# A minibinder against a Chloroflexota TNase-like domain

A tyrosine on one of the target's strands was the landmark of this site, with residues from both of the binder's interface helices gathered around its ring. The target was a TNase-like domain-containing protein from Chloroflexota, and the binder was a 73-residue minibinder. All structures and binding outcomes described here came from computation, not measurement.

Target sequence: MSLFIISALLVSCNDSDLVDLNLKESLDFNQIYFVERVIDGDTIELKNGDIVRYLDIDTPETVHPSKPIECFGYQASEKNKTLVEGEQVGLQVHHTTPRDKYGRVLAYVYVYRSLGDSVLVNAELVQGGFARFNDYGNPGVLSGELEELEQKAQIESVGLWGKCN

Starting binder: SVRPDPREFMDWLIGEFRGQVNQYRGLVARGDATDLQRSMHANLRALLERVLADPALPPDQRAQLQEIRRQMP

This is the structural model for those sequences.
Amino acid sequence: MSLFIISALLVSCNDSDLVDLNLKESLDFNQIYFVERVIDGDTIELKNGDIVRYLDIDTPETVHPSKPIECFGYQASEKNKTLVEGEQVGLQVHHTTPRDKYGRVLAYVYVYRSLGDSVLVNAELVQGGFARFNDYGNPGVLSGELEELEQKAQIESVGLWGKCN
Amino acid sequence: SVRPDPREFMDWLIGEFRGQVNQYRGLVARGDATDLQRSMHANLRALLERVLADPALPPDQRAQLQEIRRQMP
């Protein structure tokens, strides 16, 4: 999806060409993948073997070998399973850092359910209080929107914001 | 909600279907498709059929997906 519907870009034909080229490079890395399994609330394994870490969010930890299970971690993991297990997902990888230092794909994750009910999994998890906003100093293009969803979830005391300290 | 416009999302999804089908057709034509790639293509076909079964799908987008389906090996 092109997010460059800005008047300034429409005024410059050369800027439009550059934007189209960048979008093509991004789309060439954005493919439809089958989810092999859910690892925890913000992490999945794809059929091709790649691990996807959900961009701009952080769910409470459940599977870290050296950390205790955090409050709402099982709920976040189960919610993620409900959203993506057995599904095919579209990935929108981070525009400059497609993989983290562990080799995991950093992406926004989309699931088609029906026309008009497509799901941005990162946003669903934050909106429902299953995940915190956290860009780790490397924001994706939707970071501002995800932060606003977190603020709303906090005000409404949903999910972890109502159940955890 | 940070949900994309449904028509724009479907146009994006159609583009992804088209790109992946074209890529897979090239692999098959060269004899280079692996078992993993064949399995992933089968999953792609299953998703495409699910999308085509959606009664709300506009006719122009349905026609594009039907053309893509015809191009699947």

In the starting model, the binder's first helix lay across the target's Tyr110, Tyr112 and Ile32. Its second helix ran from a polar patch around the target's Lys47 and Gln88 back to Tyr112, the landmark tyrosine. Each mutant was made from, and compared with, the best design up to that point, called the template.

## Asparagine 43 to aspartate

Changing the binder's asparagine 43 to aspartate was predicted to be beneficial. On the second helix, the asparagine had rested against the target's Phe34 and Gln88, with a backbone hydrogen bond to the latter. Aspartate kept these contacts and added a salt bridge to the target's Lys47, which the binder's Met40 now also touched. The likely advantage was a complementary charge with almost no change in shape. This mutant became the template.

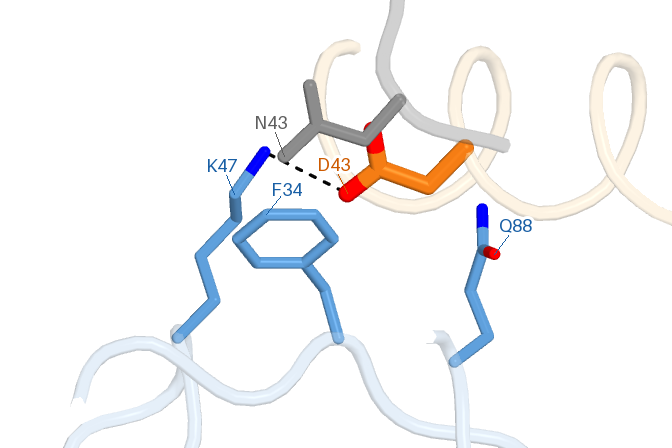
Asparagine 43 to aspartate, with the old side chain in gray, the new one in orange and the target's Phe34, Lys47 and Gln88 in blue. These views use one predicted model apiece and draw its polar contacts as dashes; the discussion ignores those that don't recur across predictions.

## Phenylalanine 9 to tryptophan

With the substitution of phenylalanine 9 to tryptophan, predicted binding was far weaker. The phenylalanine had projected from the first helix onto the target's Tyr110 and Ser118. The mutant could not be placed reliably on the target, so its contacts were unknown, but the larger double ring may not have fitted the available space. Phenylalanine stayed.

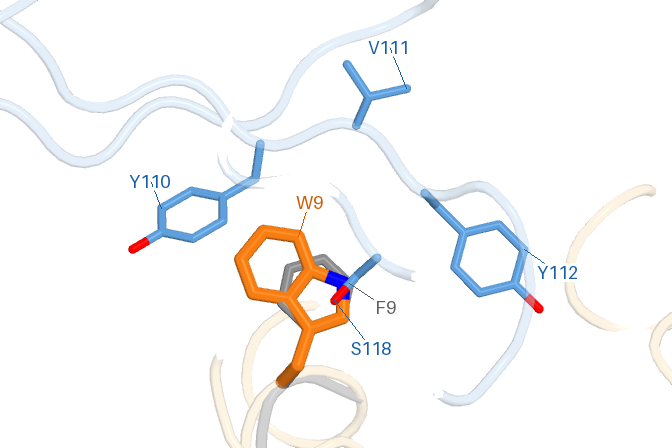
Phenylalanine 9 to tryptophan, overlaid on the template's pose, with the target's Tyr110, Val111, Tyr112 and Ser118.

## Aspartate 54 to phenylalanine

The mutant carrying aspartate 54 to phenylalanine scored far below the template and was set aside. From the loop after the second helix, the aspartate had hydrogen-bonded to the target's Tyr112 and to the backbone of its Leu115. No trustworthy binding arrangement emerged for the mutant. A phenyl ring cannot make those bonds, and their loss, perhaps together with the added bulk, was a plausible cause.

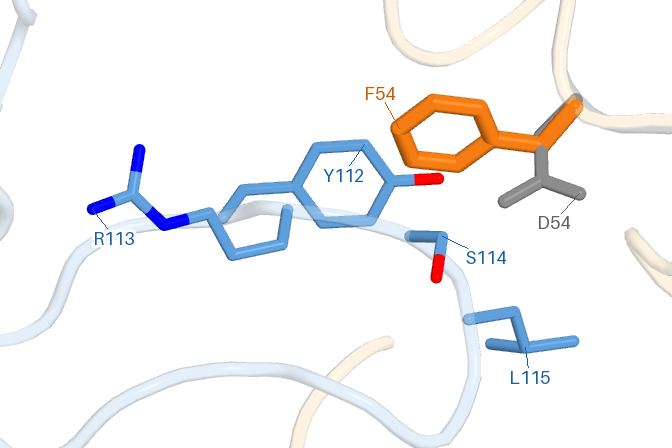
Aspartate 54 to phenylalanine, overlaid on the template's pose, with the target's Tyr112, Arg113, Ser114 and Leu115.

## Arginine 3 to lysine, glycine 15 to arginine and valine 51 to isoleucine

Together, arginine 3 to lysine, glycine 15 to arginine and valine 51 to isoleucine were computed to be favorable. In the binder's opening loop, position 3 exchanged a salt bridge with the target's Asp117 and a hydrogen bond to its Ser118 backbone for a bond to its Gly116 backbone. Position 15 had no lasting target contact before or after, although replacing glycine may have steadied the first helix. On the second helix, Ile51 met the target's Tyr112 as valine had.

Elsewhere, the binder's Trp12 reached the target's Leu91, and its Gln20 traded packing against the target's Gln31 for a bond to that backbone and contact with neighboring Asn30. The binder's Asp43 and Leu47 stopped packing against the target's Gln88 and Ile32, respectively. No single substitution could be credited, and all three were carried forward.

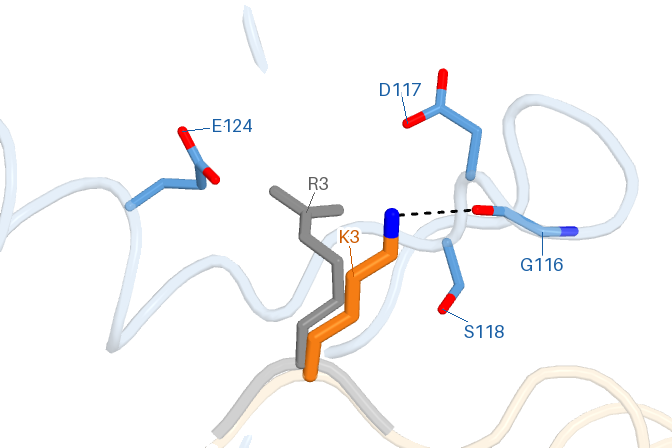
Arginine 3 to lysine, with the target's Gly116, Asp117, Ser118 and Glu124.

## Serine 39 to glutamate

Changing serine 39 to glutamate was predicted to be deleterious. This second-helix serine had hydrogen-bonded to the target's Lys47, whereas glutamate only grazed it, and the binder's Trp12 lost contact with the target's Leu91. An acid near a lysine does not guarantee a salt bridge, and this one was probably too long to line up. The template kept serine.

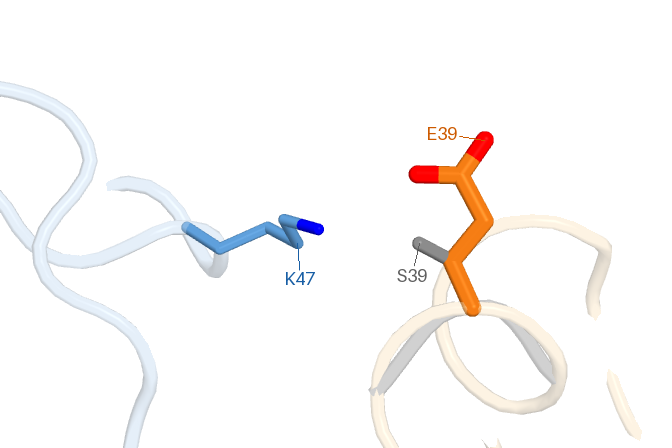
Serine 39 to glutamate, with the target's Lys47.

## Aspartate 54 to serine

The substitution of aspartate 54 to serine was computed to be strongly unfavorable and was not kept. The hydrogen bonds to the target's Tyr112 and Leu115 backbone gave way to a faint touch on Leu115. The binder shifted, with its Trp12 leaving the target's Leu91 and Tyr110 for Phe29. Since both a small polar residue and a large aromatic one fared badly here, the loop seemed to depend on aspartate's reach and hydrogen-bond acceptors.

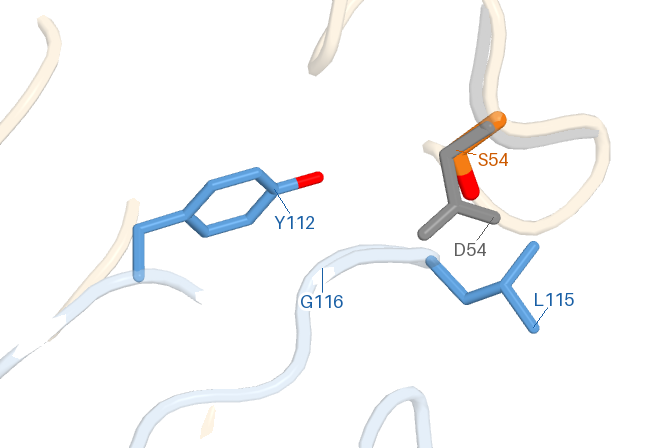
Aspartate 54 to serine, with the target's Tyr112, Leu115 and Gly116.

## Glutamine 20 to asparagine

After the change of glutamine 20 to asparagine, the mutant was predicted to bind much worse. From the first helix, glutamine had touched the target's Asn30 and hydrogen-bonded to the backbone of its Gln31 and Ile32. Asparagine only brushed Gln31. It offers the same amide on a chain one carbon shorter, which suggested that reach mattered. Glutamine was retained.

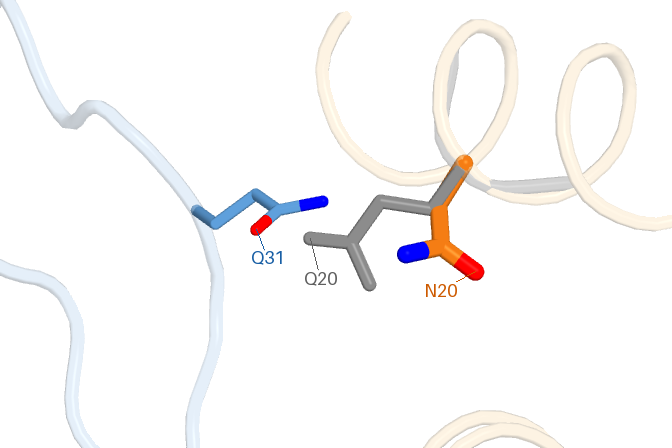
Glutamine 20 to asparagine, with the target's Gln31.

## Glutamate 16 to phenylalanine, leucine 44 to aspartate and proline 58 to leucine

Combining glutamate 16 to phenylalanine, leucine 44 to aspartate and proline 58 to leucine gave far weaker predicted binding. On the first helix, Phe16 kept glutamate's contact with the target's Ile32 but not with Gln31. On the second, position 44 left Ile32 and hydrogen-bonded to the target's Gln88, while loop position 58 lost contact with the target's Leu115. The binder moved, and its Trp12 left the target's Gly90 and Leu91 for Leu27 and Phe29. Putting a charge in place of a packed leucine may have been costly, but the effects could not be separated. None was adopted.

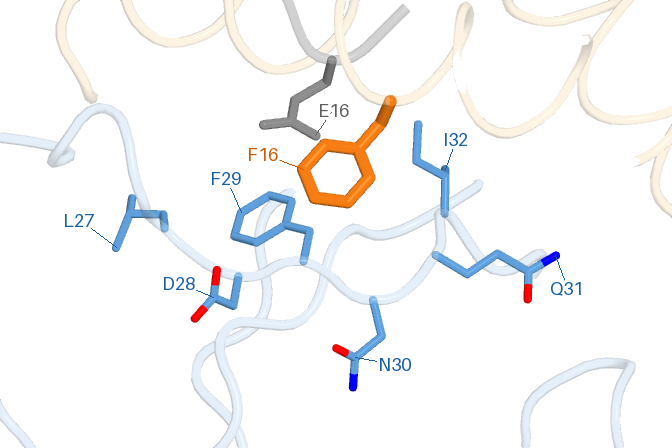
Glutamate 16 to phenylalanine, with the target's stretch from Leu27 to Ile32.

## Glutamate 16 to aspartate, aspartate 43 to glutamate and isoleucine 51 to threonine

The mutant with glutamate 16 to aspartate, aspartate 43 to glutamate and isoleucine 51 to threonine scored far below the template. The original residues had engaged separate parts of the target: Gln31 and Ile32 from position 16, Phe34, Lys47 and Gln88 from 43, and Tyr112 from 51. With no dependable model of the new complex, contacts could not explain the result. Resizing both acids while making a hydrophobic position more polar may have disturbed several areas at once. The template was unchanged.

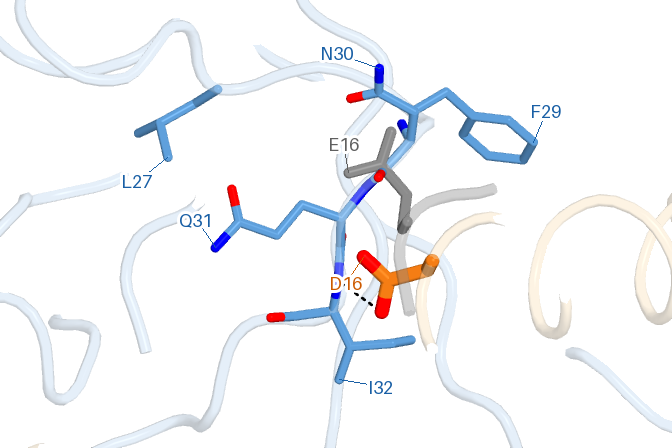
Glutamate 16 to aspartate, with the target's Leu27, Phe29, Asn30, Gln31 and Ile32.

## Glutamate 16 to leucine

With the substitution of glutamate 16 to leucine, predicted binding was stronger. Leucine preserved the contacts with the target's Gln31 and Ile32 and extended them to Asn30. The binder shifted, bringing its Leu47 back onto Ile32, while its Gln20 gave up Asn30 and packed against Gln31 instead of bonding to that backbone. A nonpolar side chain probably suited the surface around Ile32 better than a carboxylate, which is costly to remove from water. This mutant became the template.

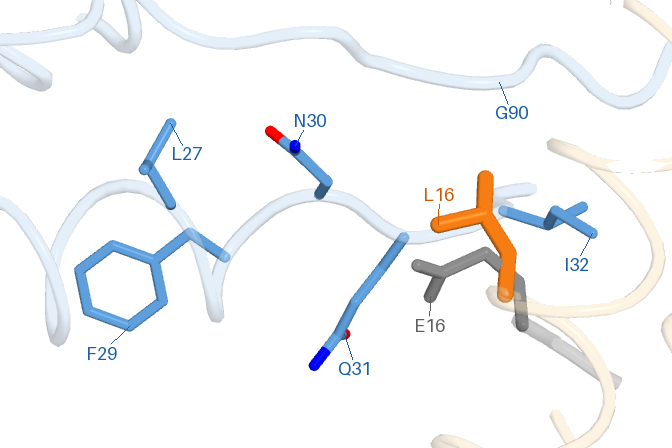
Glutamate 16 to leucine, with target residues including Asn30, Gln31, Ile32 and Gly90.

## Phenylalanine 9 to proline, leucine 16 to valine and glutamine 20 to isoleucine

The combination of phenylalanine 9 to proline, leucine 16 to valine and glutamine 20 to isoleucine was predicted to be highly deleterious and was dropped. These first-helix positions had covered the target's Tyr110, Tyr112 and Ser118 and its stretch from Asn30 to Ile32. The mutant's placement was too uncertain for contacts to be read. Any of the changes could have contributed, since proline disrupts helices, valine is shorter than leucine, and isoleucine's side chain cannot form hydrogen bonds.

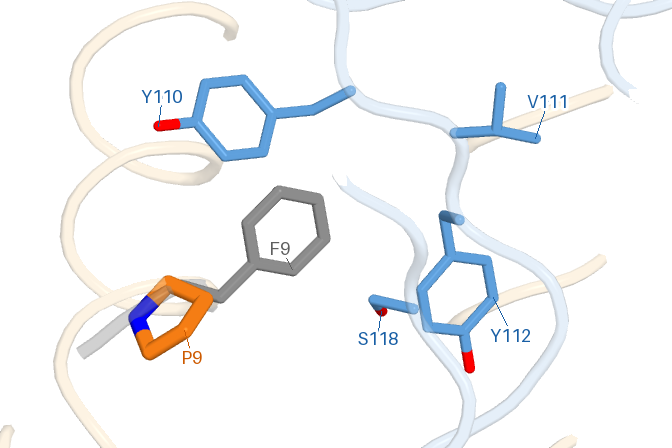
Phenylalanine 9 to proline, overlaid on the template's pose, with the target's Tyr110, Val111, Tyr112 and Ser118.

## Isoleucine 51 to tyrosine

Changing isoleucine 51 to tyrosine produced a mutant predicted to bind far worse. The new ring still met the target's Tyr112, but the binder was displaced, and its Pro6, Leu36 and Met40 lost the target's Gly116, Asn48 and Tyr33, respectively. A space that accepted valine or isoleucine apparently took tyrosine only at the expense of distant contacts. Isoleucine remained.

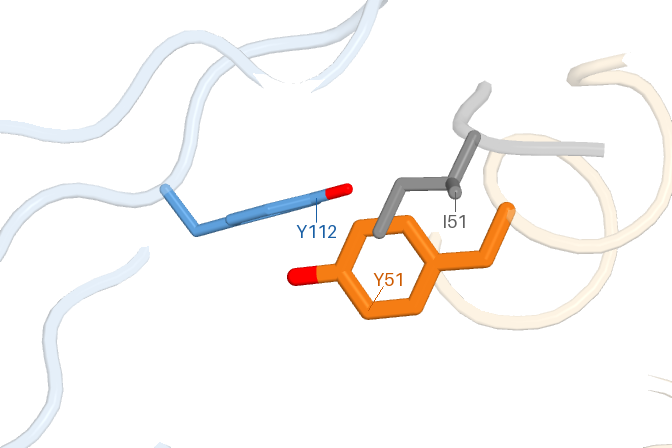
Isoleucine 51 to tyrosine, with the target's Tyr112.

## Aspartate 43 to glutamate

On its own, aspartate 43 to glutamate was computed to be unfavorable. Glutamate maintained the packing against the target's Phe34, the salt bridge to Lys47 and the backbone hydrogen bond with Gln88, and it also leaned against Lys47. The binder's Leu36 lost the target's Asn48. These small differences did not clearly explain the result, though a longer, more flexible acid may cost more to hold in place. Aspartate was kept.

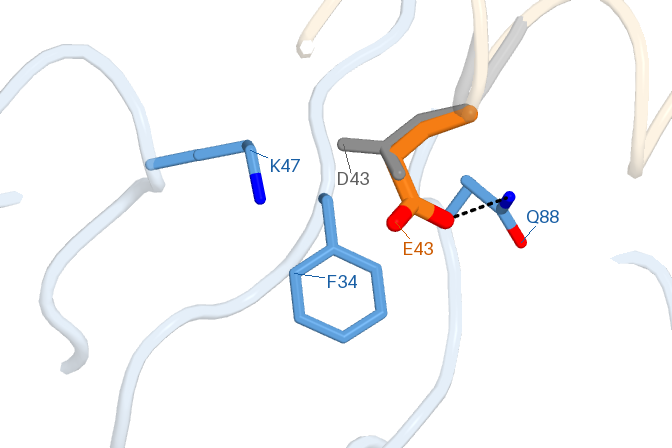
Aspartate 43 to glutamate, with the target's Phe34, Lys47 and Gln88.

## Lysine 3 to arginine, proline 4 to leucine and tryptophan 12 to phenylalanine

The mutant joining lysine 3 to arginine, proline 4 to leucine and tryptophan 12 to phenylalanine scored below the template and was not carried forward. Position 3 made only glancing contacts, first around the target's Asp117 and then around its Leu18. Leu4 kept proline's contacts with the target's Tyr110 and Ser118 and added Leu21 and Val119. On the first helix, Phe12 touched the target's Leu23 instead of Gly90, Leu91 and Tyr110. Losing tryptophan's broad coverage may have outweighed the new loop contacts, although that change was not isolated.

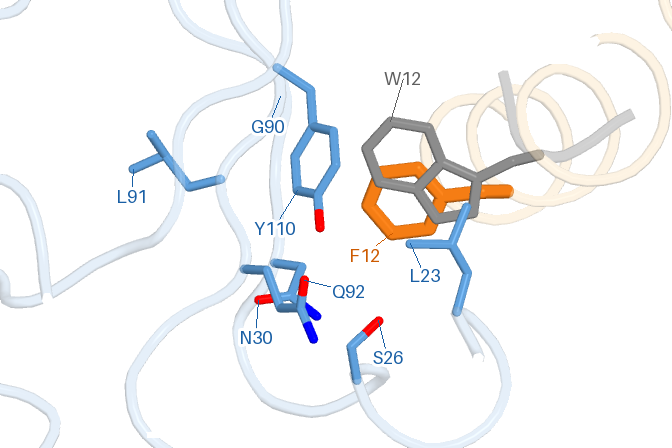
Tryptophan 12 to phenylalanine, with target residues including Leu23, Gly90, Leu91 and Tyr110.

## Lysine 3 to arginine, tryptophan 12 to phenylalanine and arginine 15 to glycine

For lysine 3 to arginine, tryptophan 12 to phenylalanine and arginine 15 to glycine together, predicted binding was much weaker. Arg3 regained its salt bridge with the target's Asp117, but of tryptophan's former partners on the target, Phe12 only skimmed Leu91. Position 15 again had no stable contact. A smaller ring and a more flexible helix could both have played a part. The template stood.

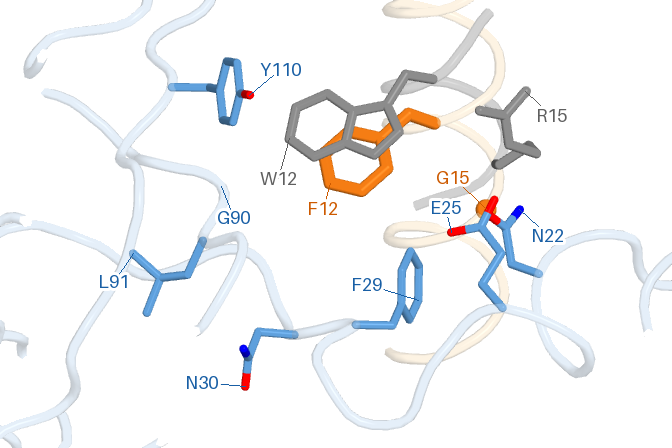
Tryptophan 12 to phenylalanine and arginine 15 to glycine, with target residues including Phe29, Gly90, Leu91 and Tyr110.

## Glutamine 20 to histidine

The substitution of glutamine 20 to histidine was predicted to be strongly deleterious and was rejected. Glutamine had lain against the target's Gln31 and Ile32 and bonded to the Ile32 backbone, whereas histidine scarcely reached Gln31. The binder shifted, and its Leu36, Ser39 and Met40 lost their respective contacts with the target's Asn48, Lys47 and Tyr33. Like asparagine, histidine can donate a hydrogen bond, but it presumably could not put the donor where the strand required it.

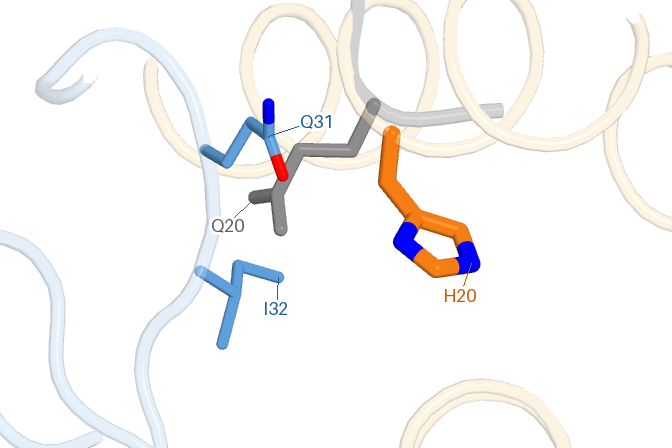
Glutamine 20 to histidine, with the target's Gln31 and Ile32.

## The final design and what the predictions favored

The best design was the template established by glutamate 16 to leucine, and it was predicted to bind far better than the start. It also carried arginine 3 to lysine, glycine 15 to arginine, asparagine 43 to aspartate and valine 51 to isoleucine.

Final binder: SVKPDPREFMDWLIRLFRGQVNQYRGLVARGDATDLQRSMHADLRALLERILADPALPPDQRAQLQEIRRQMP

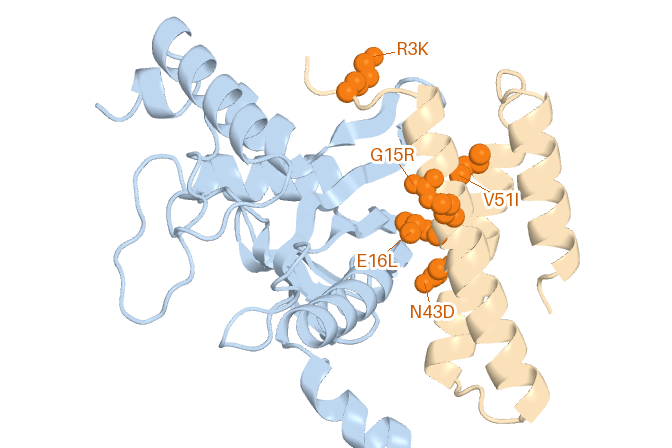
The final complex, with the target in pale blue, the binder in pale orange and the side chains that differ from the start as orange spheres.

The predictions favored a closely fitted hydrophobic face. In the confidently modelled final complex, the binder's Leu13, Leu16, Phe17, Leu44 and Leu47 surrounded the target's Ile32, with leucine preferred to glutamate at 16. The binder's Phe9, Met10, Leu13 and Ile51 covered the target's Tyr112, and its Trp12 spanned the target's Gly90, Leu91 and Tyr110. Positions 10, 13, 17 and 47 were never varied, and the evidence for Lys3, Trp12, Arg15 and Leu44 came only from combined substitutions.

Around that face, the predictions favored polar binder side chains of particular lengths: glutamine at 20 for the target's Ile32 backbone, serine at 39 and aspartate at 43 for its Lys47, and aspartate at 54 for its Leu115 backbone. They argued against a larger ring at 9, tyrosine at 51, glutamate at 39 or 43, and replacements at 20 or 54 that gave up hydrogen bonds to the target's backbone.